A minibinder against an amino acid transporter from Phenylobacterium

A protein surface that mixes charged, nonpolar and hydrogen-bonding groups poses a chemical problem: a binder must cover the nonpolar parts without stripping water from polar groups that it cannot satisfy. The site on this Phenylobacterium amino acid transporter was such a surface, formed by a helix and its neighbouring loop and strand residues. The 78-residue minibinder faced it with two helices. All structures and binding outcomes here were predicted by computer, and none was measured.

Target sequence: MVKSAINADLAATLDLVAAGCAGLRDDWWVFGGAGMALAGAPGLSPPDVDLIVSERDAAQLIALWNAQLETGGASPLFRSKIFAKADIGPLPVEIMAGFEVREPHGWSPVWPSTRQAVERPGGTLFIPTPAEQAQICRRFGRPKDLARLPALEALI

Starting binder sequence: NNMSYYDLFLYLARELRALRRKYKGSPDAVALIEGFTPELVGFIRNLDPDSPDARAEQEAFTERFERFKAAVEKAGAQ

Here is the predicted structure of the unmutated complex.
């Protein structure tokens, strides 16, 4: 049993995300700091909830949540075909479809190959396994991503 | 040329958001917009682009969206 100190703002946001995503047609994931917290990584206070979704599911969520489509360019490390922000709860929710990371040979998709269910009062959330989340942190390679590895690796 | 159904979905979602912003001061317009939101969500969720009926369903929904938009604009002008 995982004892995670998911704070009230994150908990409230995740329950709303679970409820809104229940109708999605394709696989989807909570990702980033919130995904690590759902996996049981302690001591995280993520400032937002990141979602990886399909393109059609992104459009559905944008309509449902009145999300703001962001038209900014790709960063040096990340890009998305669709990126939107929604204010449905205490924390902002970031919606990403076609999410890619820059690797030495070009842009590569970030689409998890594992999926584990986490039950909350608002419904079911899905995350990559802790092992896959750690693998993704290594792919991202930022100091903050690498700093997350010990907590994720303890959960494997 | 070939706007994908997914580009159409994004377009409609953006139009709904624009209407919500423009008419936020009109209770009648807000009520119409909030009443239409689940219809748009349902259209996006349920349209199967590979169905032989997809084009007809898209055309019917687009016509319905234009009528909804006109109703919002009429309510907002009052």
């Amino acid at each position: 049993m995982v004892k995670s100190a998911i704070n009230a703002d994150l908990a409230a946001t995740l329950d709303l995300v679970a409820a809104g995503c229940a109708g999605l047609r394709d696989d989807w994931w909570v990702f980033g700091g919130a995904g690590m917290a759902l996996a049981g990584a302690p001591g995280l206070s993520p400032p937002d909830v990141d979602l990886i979704v399909s393109e059609r599911d992104a459009a559905q969520l944008i309509a449902l949540w009145n999300a703001q489509l962001e038209t900014g360019g790709a960063s040096p490390l990340f890009r998305s075909k669709i990126f939107a922000k929604a204010d449905i709860g205490p924390l902002p929710v970031e919606i990403m479809a076609g999410f890619e990371v820059r690797e030495p040979h070009g842009w590569s998709p970030v689409w998890p190959s594992t999926r584990q269910a986490v039950e909350r009062p608002g419904g079911t959330l899905f995350i990559p396994t802790p092992a896959e989340q750690a693998q993704i942190c290594r792919r991202f390679g930022r100091p903050k991503d690498l700093a997350r590895l010990p907590a994720l690796e303890a959960l494997i | 040329n070939n706007m994908s159904y997914y580009d159409l979905f994004l377009y409609l979602a953006r139009e709904l958001r624009a209407l919500r912003r423009k008419y936020k001061g009109s209770p009648d317009a807000v009520a119409l917009i909030e009443g239409f939101t689940p219809e748009l969500v349902g259209f996006i969720r349920n349209l199967d682009p590979d169905s032989p009926d997809a084009r007809a369903e898209q055309e019917a929904f687009t016509e319905r969206f234009e009528r909804f938009k006109a109703a919002v604009e009429k309510a907002g002008a009052q």

Each trial made one replacement in the baseline, the best design up to that point, and was compared with it.

Trial 1. As long as R45D was included, the binder was predicted to fall far short of the baseline. Binder Arg45, on helix 2, had touched target Gly23, Arg25 and Gln60, with hydrogen bonds from its side chain to the Gly23 backbone and from its backbone to Arg25. The variant could not be placed reliably, so its contacts were unknown. Aspartate, short and poorly suited to helices, may have unsettled this end of the starting interface.

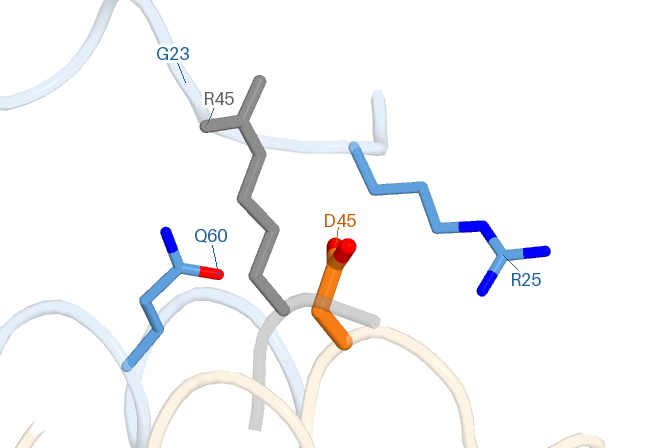
R45D near target Gly23, Arg25 and Gln60, with the old side chain in gray, the new one in orange and target residues in blue. In every panel, a dashed line is a polar contact in that particular model; only those that persist from model to model count as bonds in the text.

Trial 2. For L40S, the predicted outcome was a large loss of affinity. Binder Leu40, on helix 2, had rested against target Ala63, and no trustworthy arrangement emerged with serine. An alanine offers only a methyl group, so its partner probably needed the reach and nonpolar bulk that serine lacks.

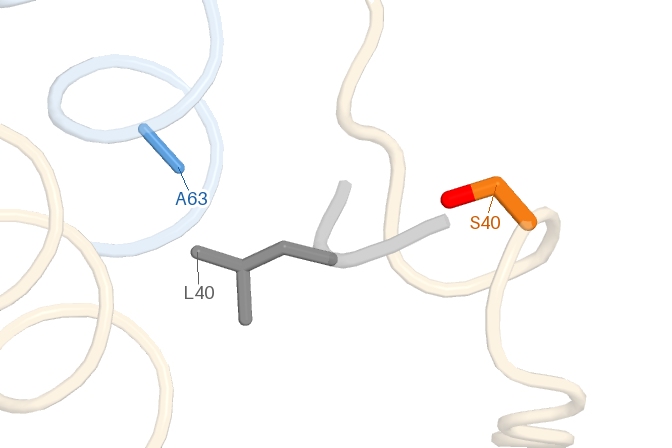
L40S near target Ala63, with the variant laid onto the earlier design's pose.

Trial 3. Once I44N was introduced, the modelled interaction weakened sharply. Binder Ile44, a turn further along helix 2, had covered Ala59 and Gln60 of the target helix. Asparagine is similar in size, but its amide is costly to bury without partners. That was a plausible cause, although the variant's position was too uncertain to show it. The starting design remained the baseline.

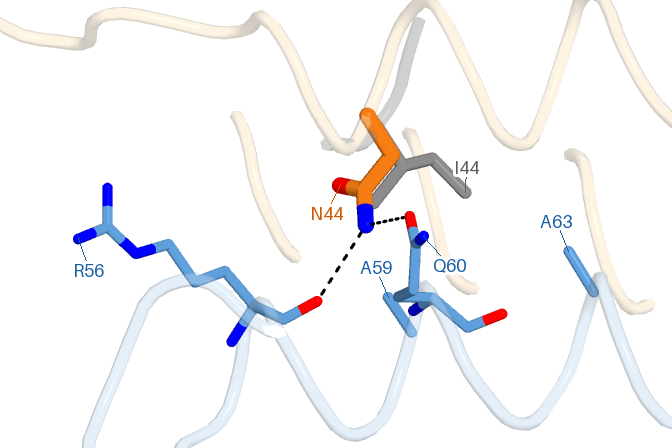
I44N among target Arg56, Ala59, Gln60 and Ala63.

Trial 4. The binder carrying Y6D far outperformed the baseline in predicted binding. Binder Tyr6, on helix 1, had lain against target Glu55 and Arg56, whereas Asp6 touched only Glu55, bringing like charges together. Elsewhere, binder Ala13 reached target Ala59, binder Arg20 hydrogen-bonded to the target Ala63 backbone, and the binder Leu47 backbone bonded to target Arg25. Binder Arg45 stopped packing against target Arg25 and Gln60. Since neighbouring acids should repel, the gain probably came from removing the bulky ring and letting the helices settle. Y6D was carried forward.

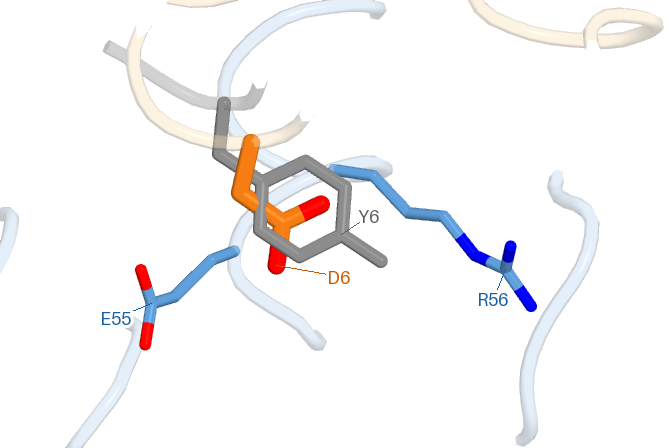
Y6D beside target Glu55 and Arg56.

Trial 5. When R14L was applied, predicted binding went up. Binder Arg14, on helix 1, had contacted Leu69 in a target loop, and Leu14 kept the same partner. The likely benefit was a better chemical match, because leucine can meet another leucine without drawing a charge toward a nonpolar surface. R14L joined the baseline.

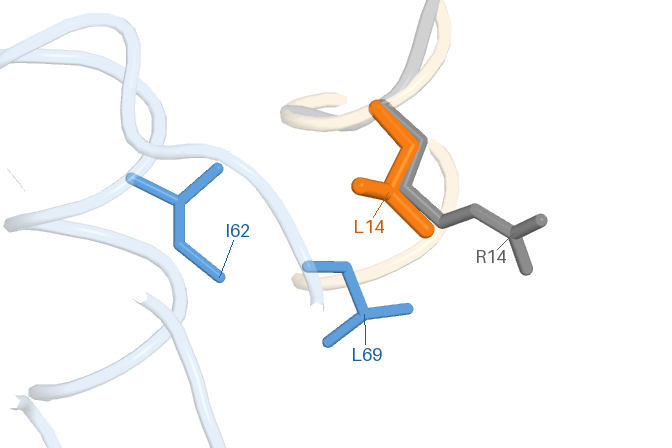
R14L beside target Ile62 and Leu69.

Trial 6. With R17N included, the binder was predicted to outbind the baseline. Binder Arg17, on helix 1, had hydrogen-bonded to target Asn66 and Gln68 and leaned on Ala67 and Gln68. The shorter Asn17 bonded to the backbone of target Ile62 and Ala67 while touching Asn66. Target Ala63 gained contact with binder Leu16 and lost it with binder Val41. The backbones of binder Ile44 and Leu47 bonded to target Arg56, with Leu47 leaving target Arg25. A compact amide matched to main-chain groups may have allowed a closer fit. The baseline became Y6D/R14L/R17N.

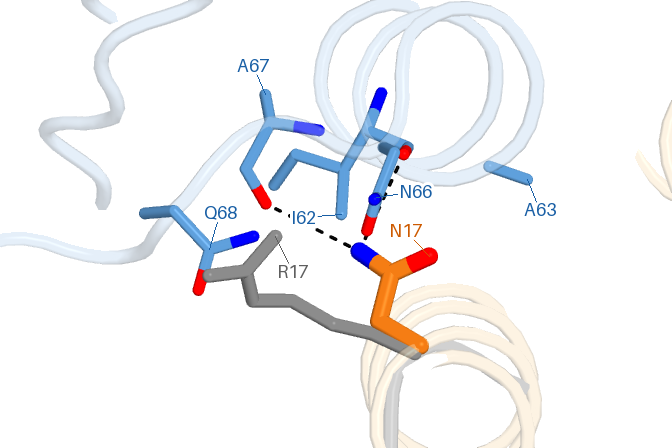
R17N among target Ile62, Ala63, Asn66, Ala67 and Gln68.

Trial 7. For N46D, the prediction was essentially no change in affinity. Binder Asn46, on helix 2, only grazed target Arg25 and Arg56, and aspartate did likewise. An acid near arginines might seem attractive, but this one apparently sat too far toward the edge to matter. It was not retained.

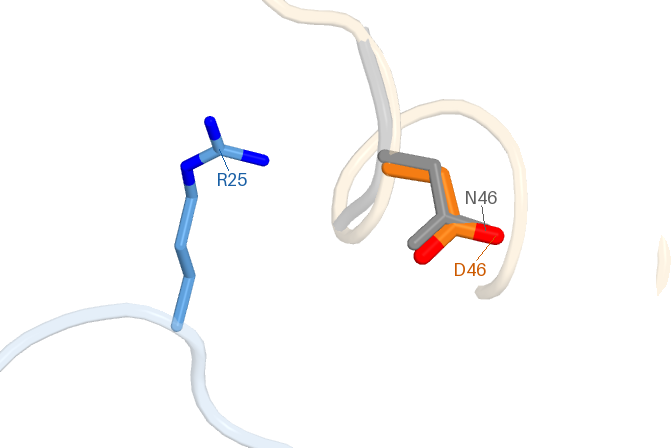
N46D near target Arg25.

Trial 8. Once T37I was introduced, the computed interaction persisted almost unaltered. Binder Thr37, on helix 2, had scarcely reached target Ala63 and Leu64. Isoleucine made contact with Leu64, but binder Val41 lost that partner, and binder Leu16 lost target Ala63. The added packing seemed to be offset by these losses, and the baseline kept threonine.

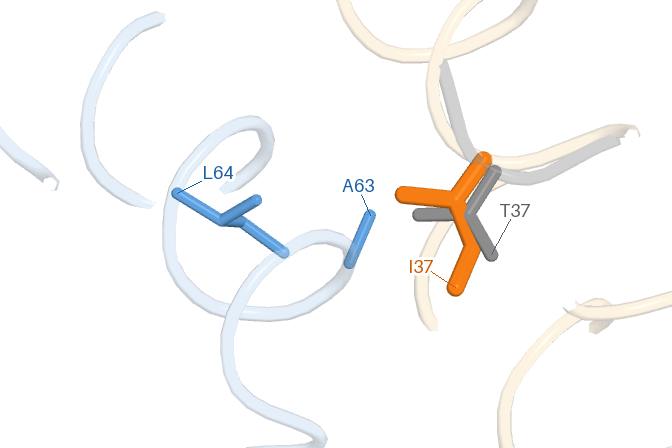
T37I beside target Ala63 and Leu64.

Trial 9. The binder carrying L47D underperformed the baseline in predicted binding. Binder Leu47, in the loop after helix 2, had hydrogen-bonded through its backbone to target Arg56. With aspartate, the backbones of binder residues 44 and 47 switched from target Arg56 to Arg25, and binder Arg45 gained packing and a hydrogen bond with target Gln60. These additions did not compensate, perhaps because leucine had helped to seat the loop. The replacement was dropped.

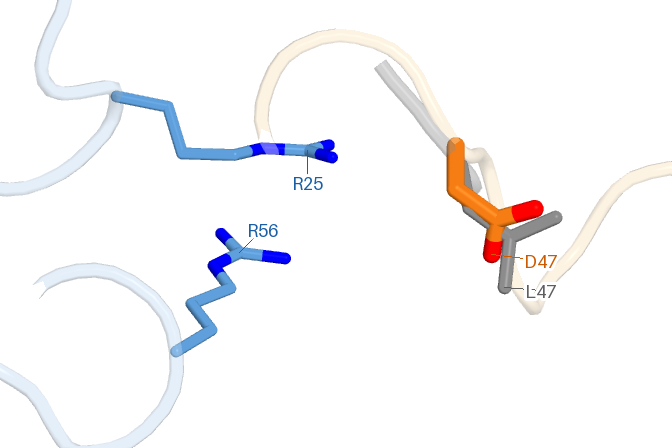
L47D near target Arg25 and Arg56.

Trial 10. When L47R was applied, predicted binding went down. The backbone of binder Arg47 bonded to target Arg25 in place of Arg56, and binder Ile44 also lost its bond to Arg56. Opposite charges had now both done worse here, which suggested that the loss of the nonpolar side chain mattered more than the sign of the charge. Leu47 stayed.

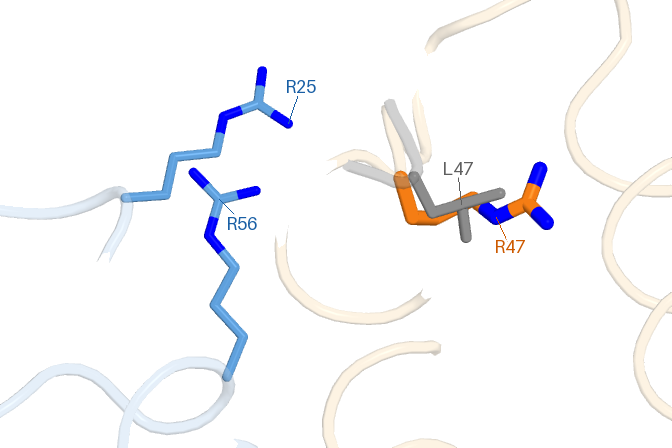
L47R near target Arg25 and Arg56.

Trial 11. With R45Y included, the binder was expected to track the baseline closely. By now binder Arg45 touched target Gly23 and bonded through its backbone to target Arg25. Tyrosine preserved these interactions and spread over target Leu24 and Arg25, while binder Val41 lost target Leu64. The broader contact with this target loop brought no net advantage, and the baseline was unchanged.

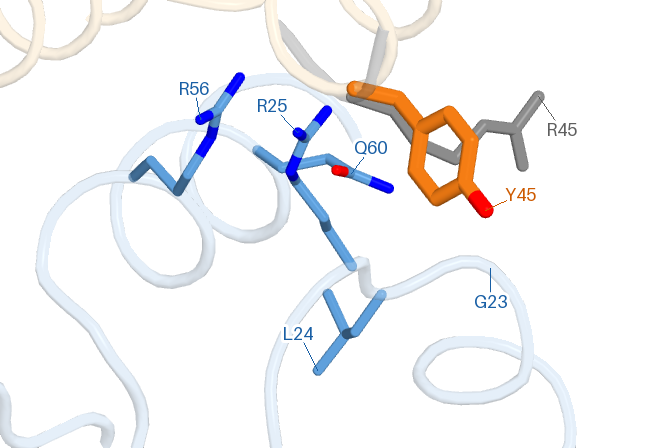
R45Y among target Gly23, Leu24, Arg25, Arg56 and Gln60.

Trial 12. For R45E, the predicted outcome was about the same affinity. Binder Glu45 still touched target Gly23 but lacked the backbone bond to Arg25. Binder Ile44 and Leu47 lost their backbone bonds to target Arg56, and Leu47 turned to target Arg25. The Arg56 bonds thus appeared dispensable, so their loss alone could not explain trials 9 and 10. Nor was a positive charge needed at binder position 45, suggesting that trial 1 reflected aspartate itself or the less forgiving starting design. R45E was not adopted.

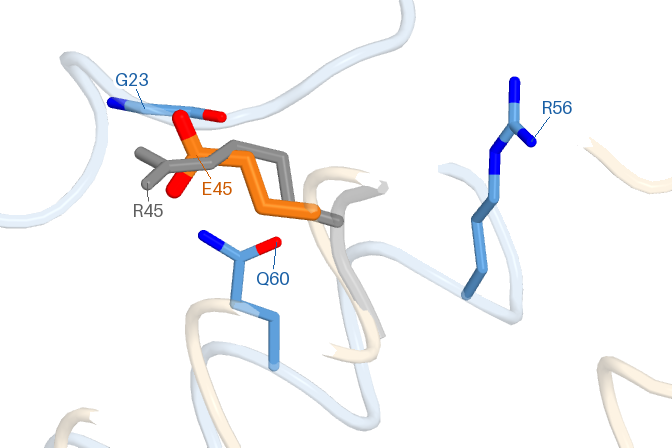
R45E near target Gly23, Arg56 and Gln60.

Trial 13. Once D6G was introduced, the modelled interaction held roughly steady. Binder Asp6 had touched target Glu55, whereas glycine made no lasting contact, and binder Asp7 no longer sat close to that same acid. That the side chain could be removed entirely supported the inference that Y6D had helped by eliminating tyrosine. Asp6 remained in the baseline.

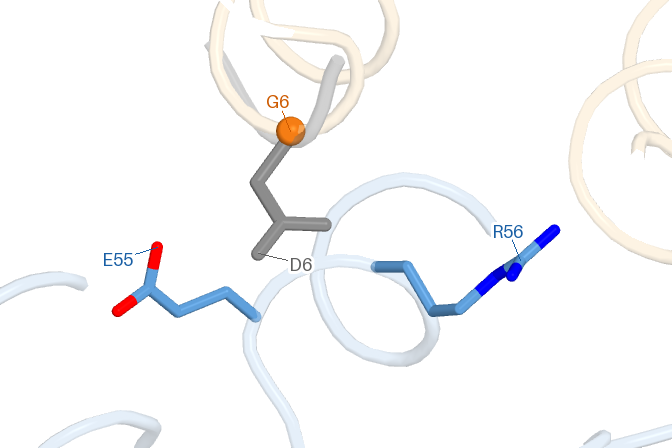
D6G beside target Glu55 and Arg56.

Trial 14. The binder carrying L40S, now made on the Y6D/R14L/R17N background, fell far below the baseline in predicted binding. Binder Ser40 failed to maintain leucine's contact with target Ala63. Binder Val41 picked up that alanine, while binder Ile44 and Leu47 lost their backbone bonds to target Arg56. A large penalty in both backgrounds pointed to a need for nonpolar bulk here, and Leu40 was kept.

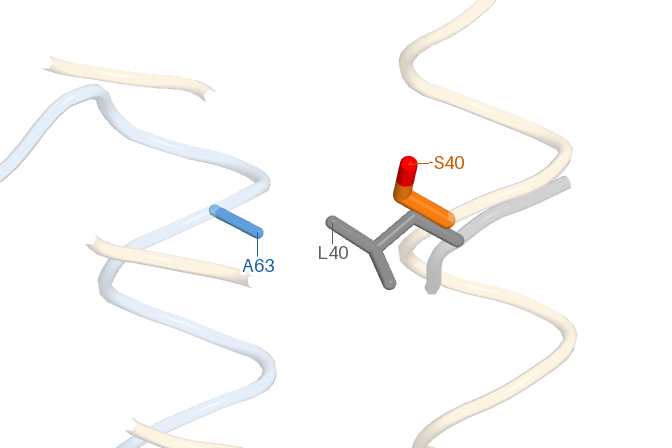
L40S beside target Ala63.

Trial 15. When D6N was applied, predicted binding stayed about flat. Binder Asn6 touched target Glu55 as aspartate had, but without the like charge, and the binder Leu47 backbone gained a bond to target Arg25. Any repulsion from Asp6 therefore seemed to cost little, and the baseline stood.

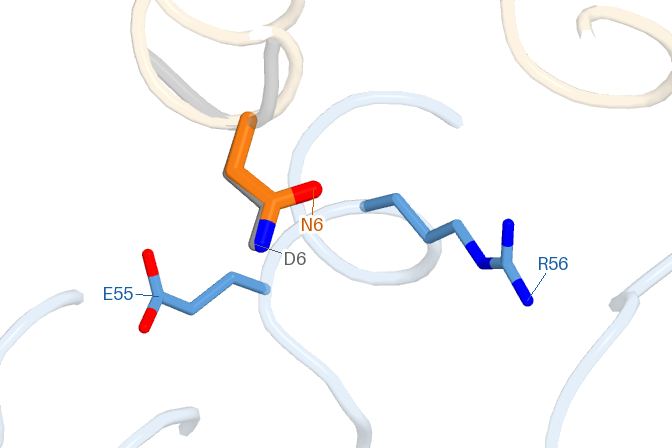
D6N beside target Glu55 and Arg56.

Trial 16. As long as R20M was included, the binder was predicted to underperform the baseline. Binder Arg20, on helix 1, had hydrogen-bonded to the target Ala63 backbone and lain against Asn66, whereas methionine merely brushed Asn66. Binder Asn17 lost its bond to target Ile62, and binder Ile44 and Leu47 lost theirs to target Arg56. New contacts from binder Val41 to target Ala63 and from binder Leu47 to target Arg25 did not make up the difference. Methionine cannot donate a side-chain hydrogen bond, which probably cost the binder an anchor near the end of the target helix. Arg20 was retained.

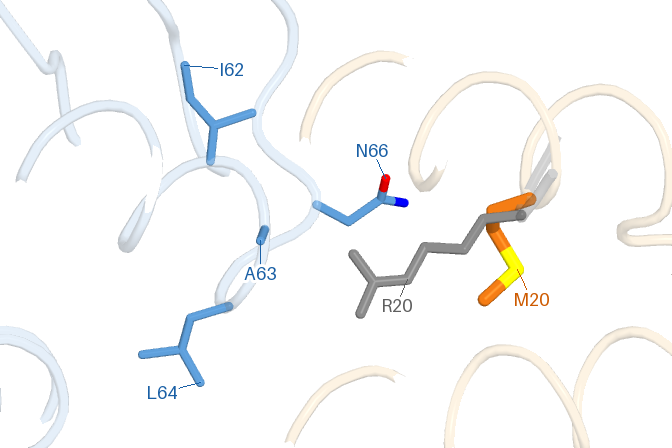
R20M among target Ile62, Ala63, Leu64 and Asn66.

Trial 17. For D6E, the prediction was no appreciable change in affinity. Binder Glu6 still touched target Glu55, without the close approach of charges seen with aspartate. Glycine, asparagine, aspartate and glutamate were thus roughly interchangeable, suggesting that this position supplied little attraction of its own. The replacement was not carried forward.

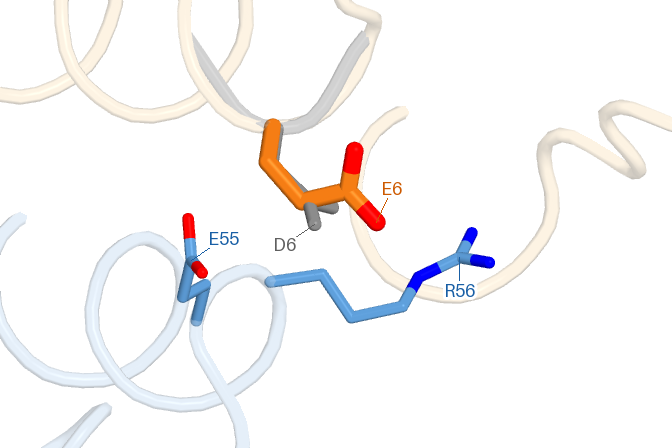
D6E beside target Glu55 and Arg56.

The best design overall was Y6D/R14L/R17N. It was predicted to bind far better than the start, and its interface was modelled with confidence.

Final binder sequence: NNMSYDDLFLYLALELNALRRKYKGSPDAVALIEGFTPELVGFIRNLDPDSPDARAEQEAFTERFERFKAAVEKAGAQ

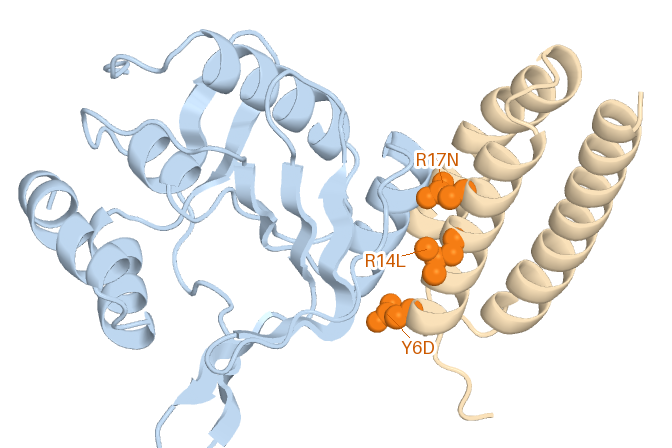
The whole final complex, with the target in pale blue, the binder in pale orange and the side chains of Y6D/R14L/R17N as orange spheres.

The predictions favored a nonpolar cover over the target helix. Binder Leu40 on target Ala63, and binder Ile44 on target Ala59 and Gln60, appeared to carry this core and to need bulky hydrophobic side chains. Leucine was also preferred at binder position 14, facing target Leu69, and at loop position 47. Where the target helix gave way to a loop, the favored binder residues hydrogen-bonded to its backbone: a short asparagine at 17 and a long arginine at 20. Binder Phe9, Leu10, Ala13, Leu16 and Val41 added packing, and binder Asp7 formed a salt bridge with target Lys81, but none of these was tested by replacement.

Binder positions 37, 45 and 46 tolerated the replacements tried on the best design, although aspartate at 45 fared badly in the starting one. The predictions otherwise favored avoiding tyrosine at 6, serine at 40, asparagine at 44, a charge of either sign at 47, and the loss of the hydrogen-bond donor at 20.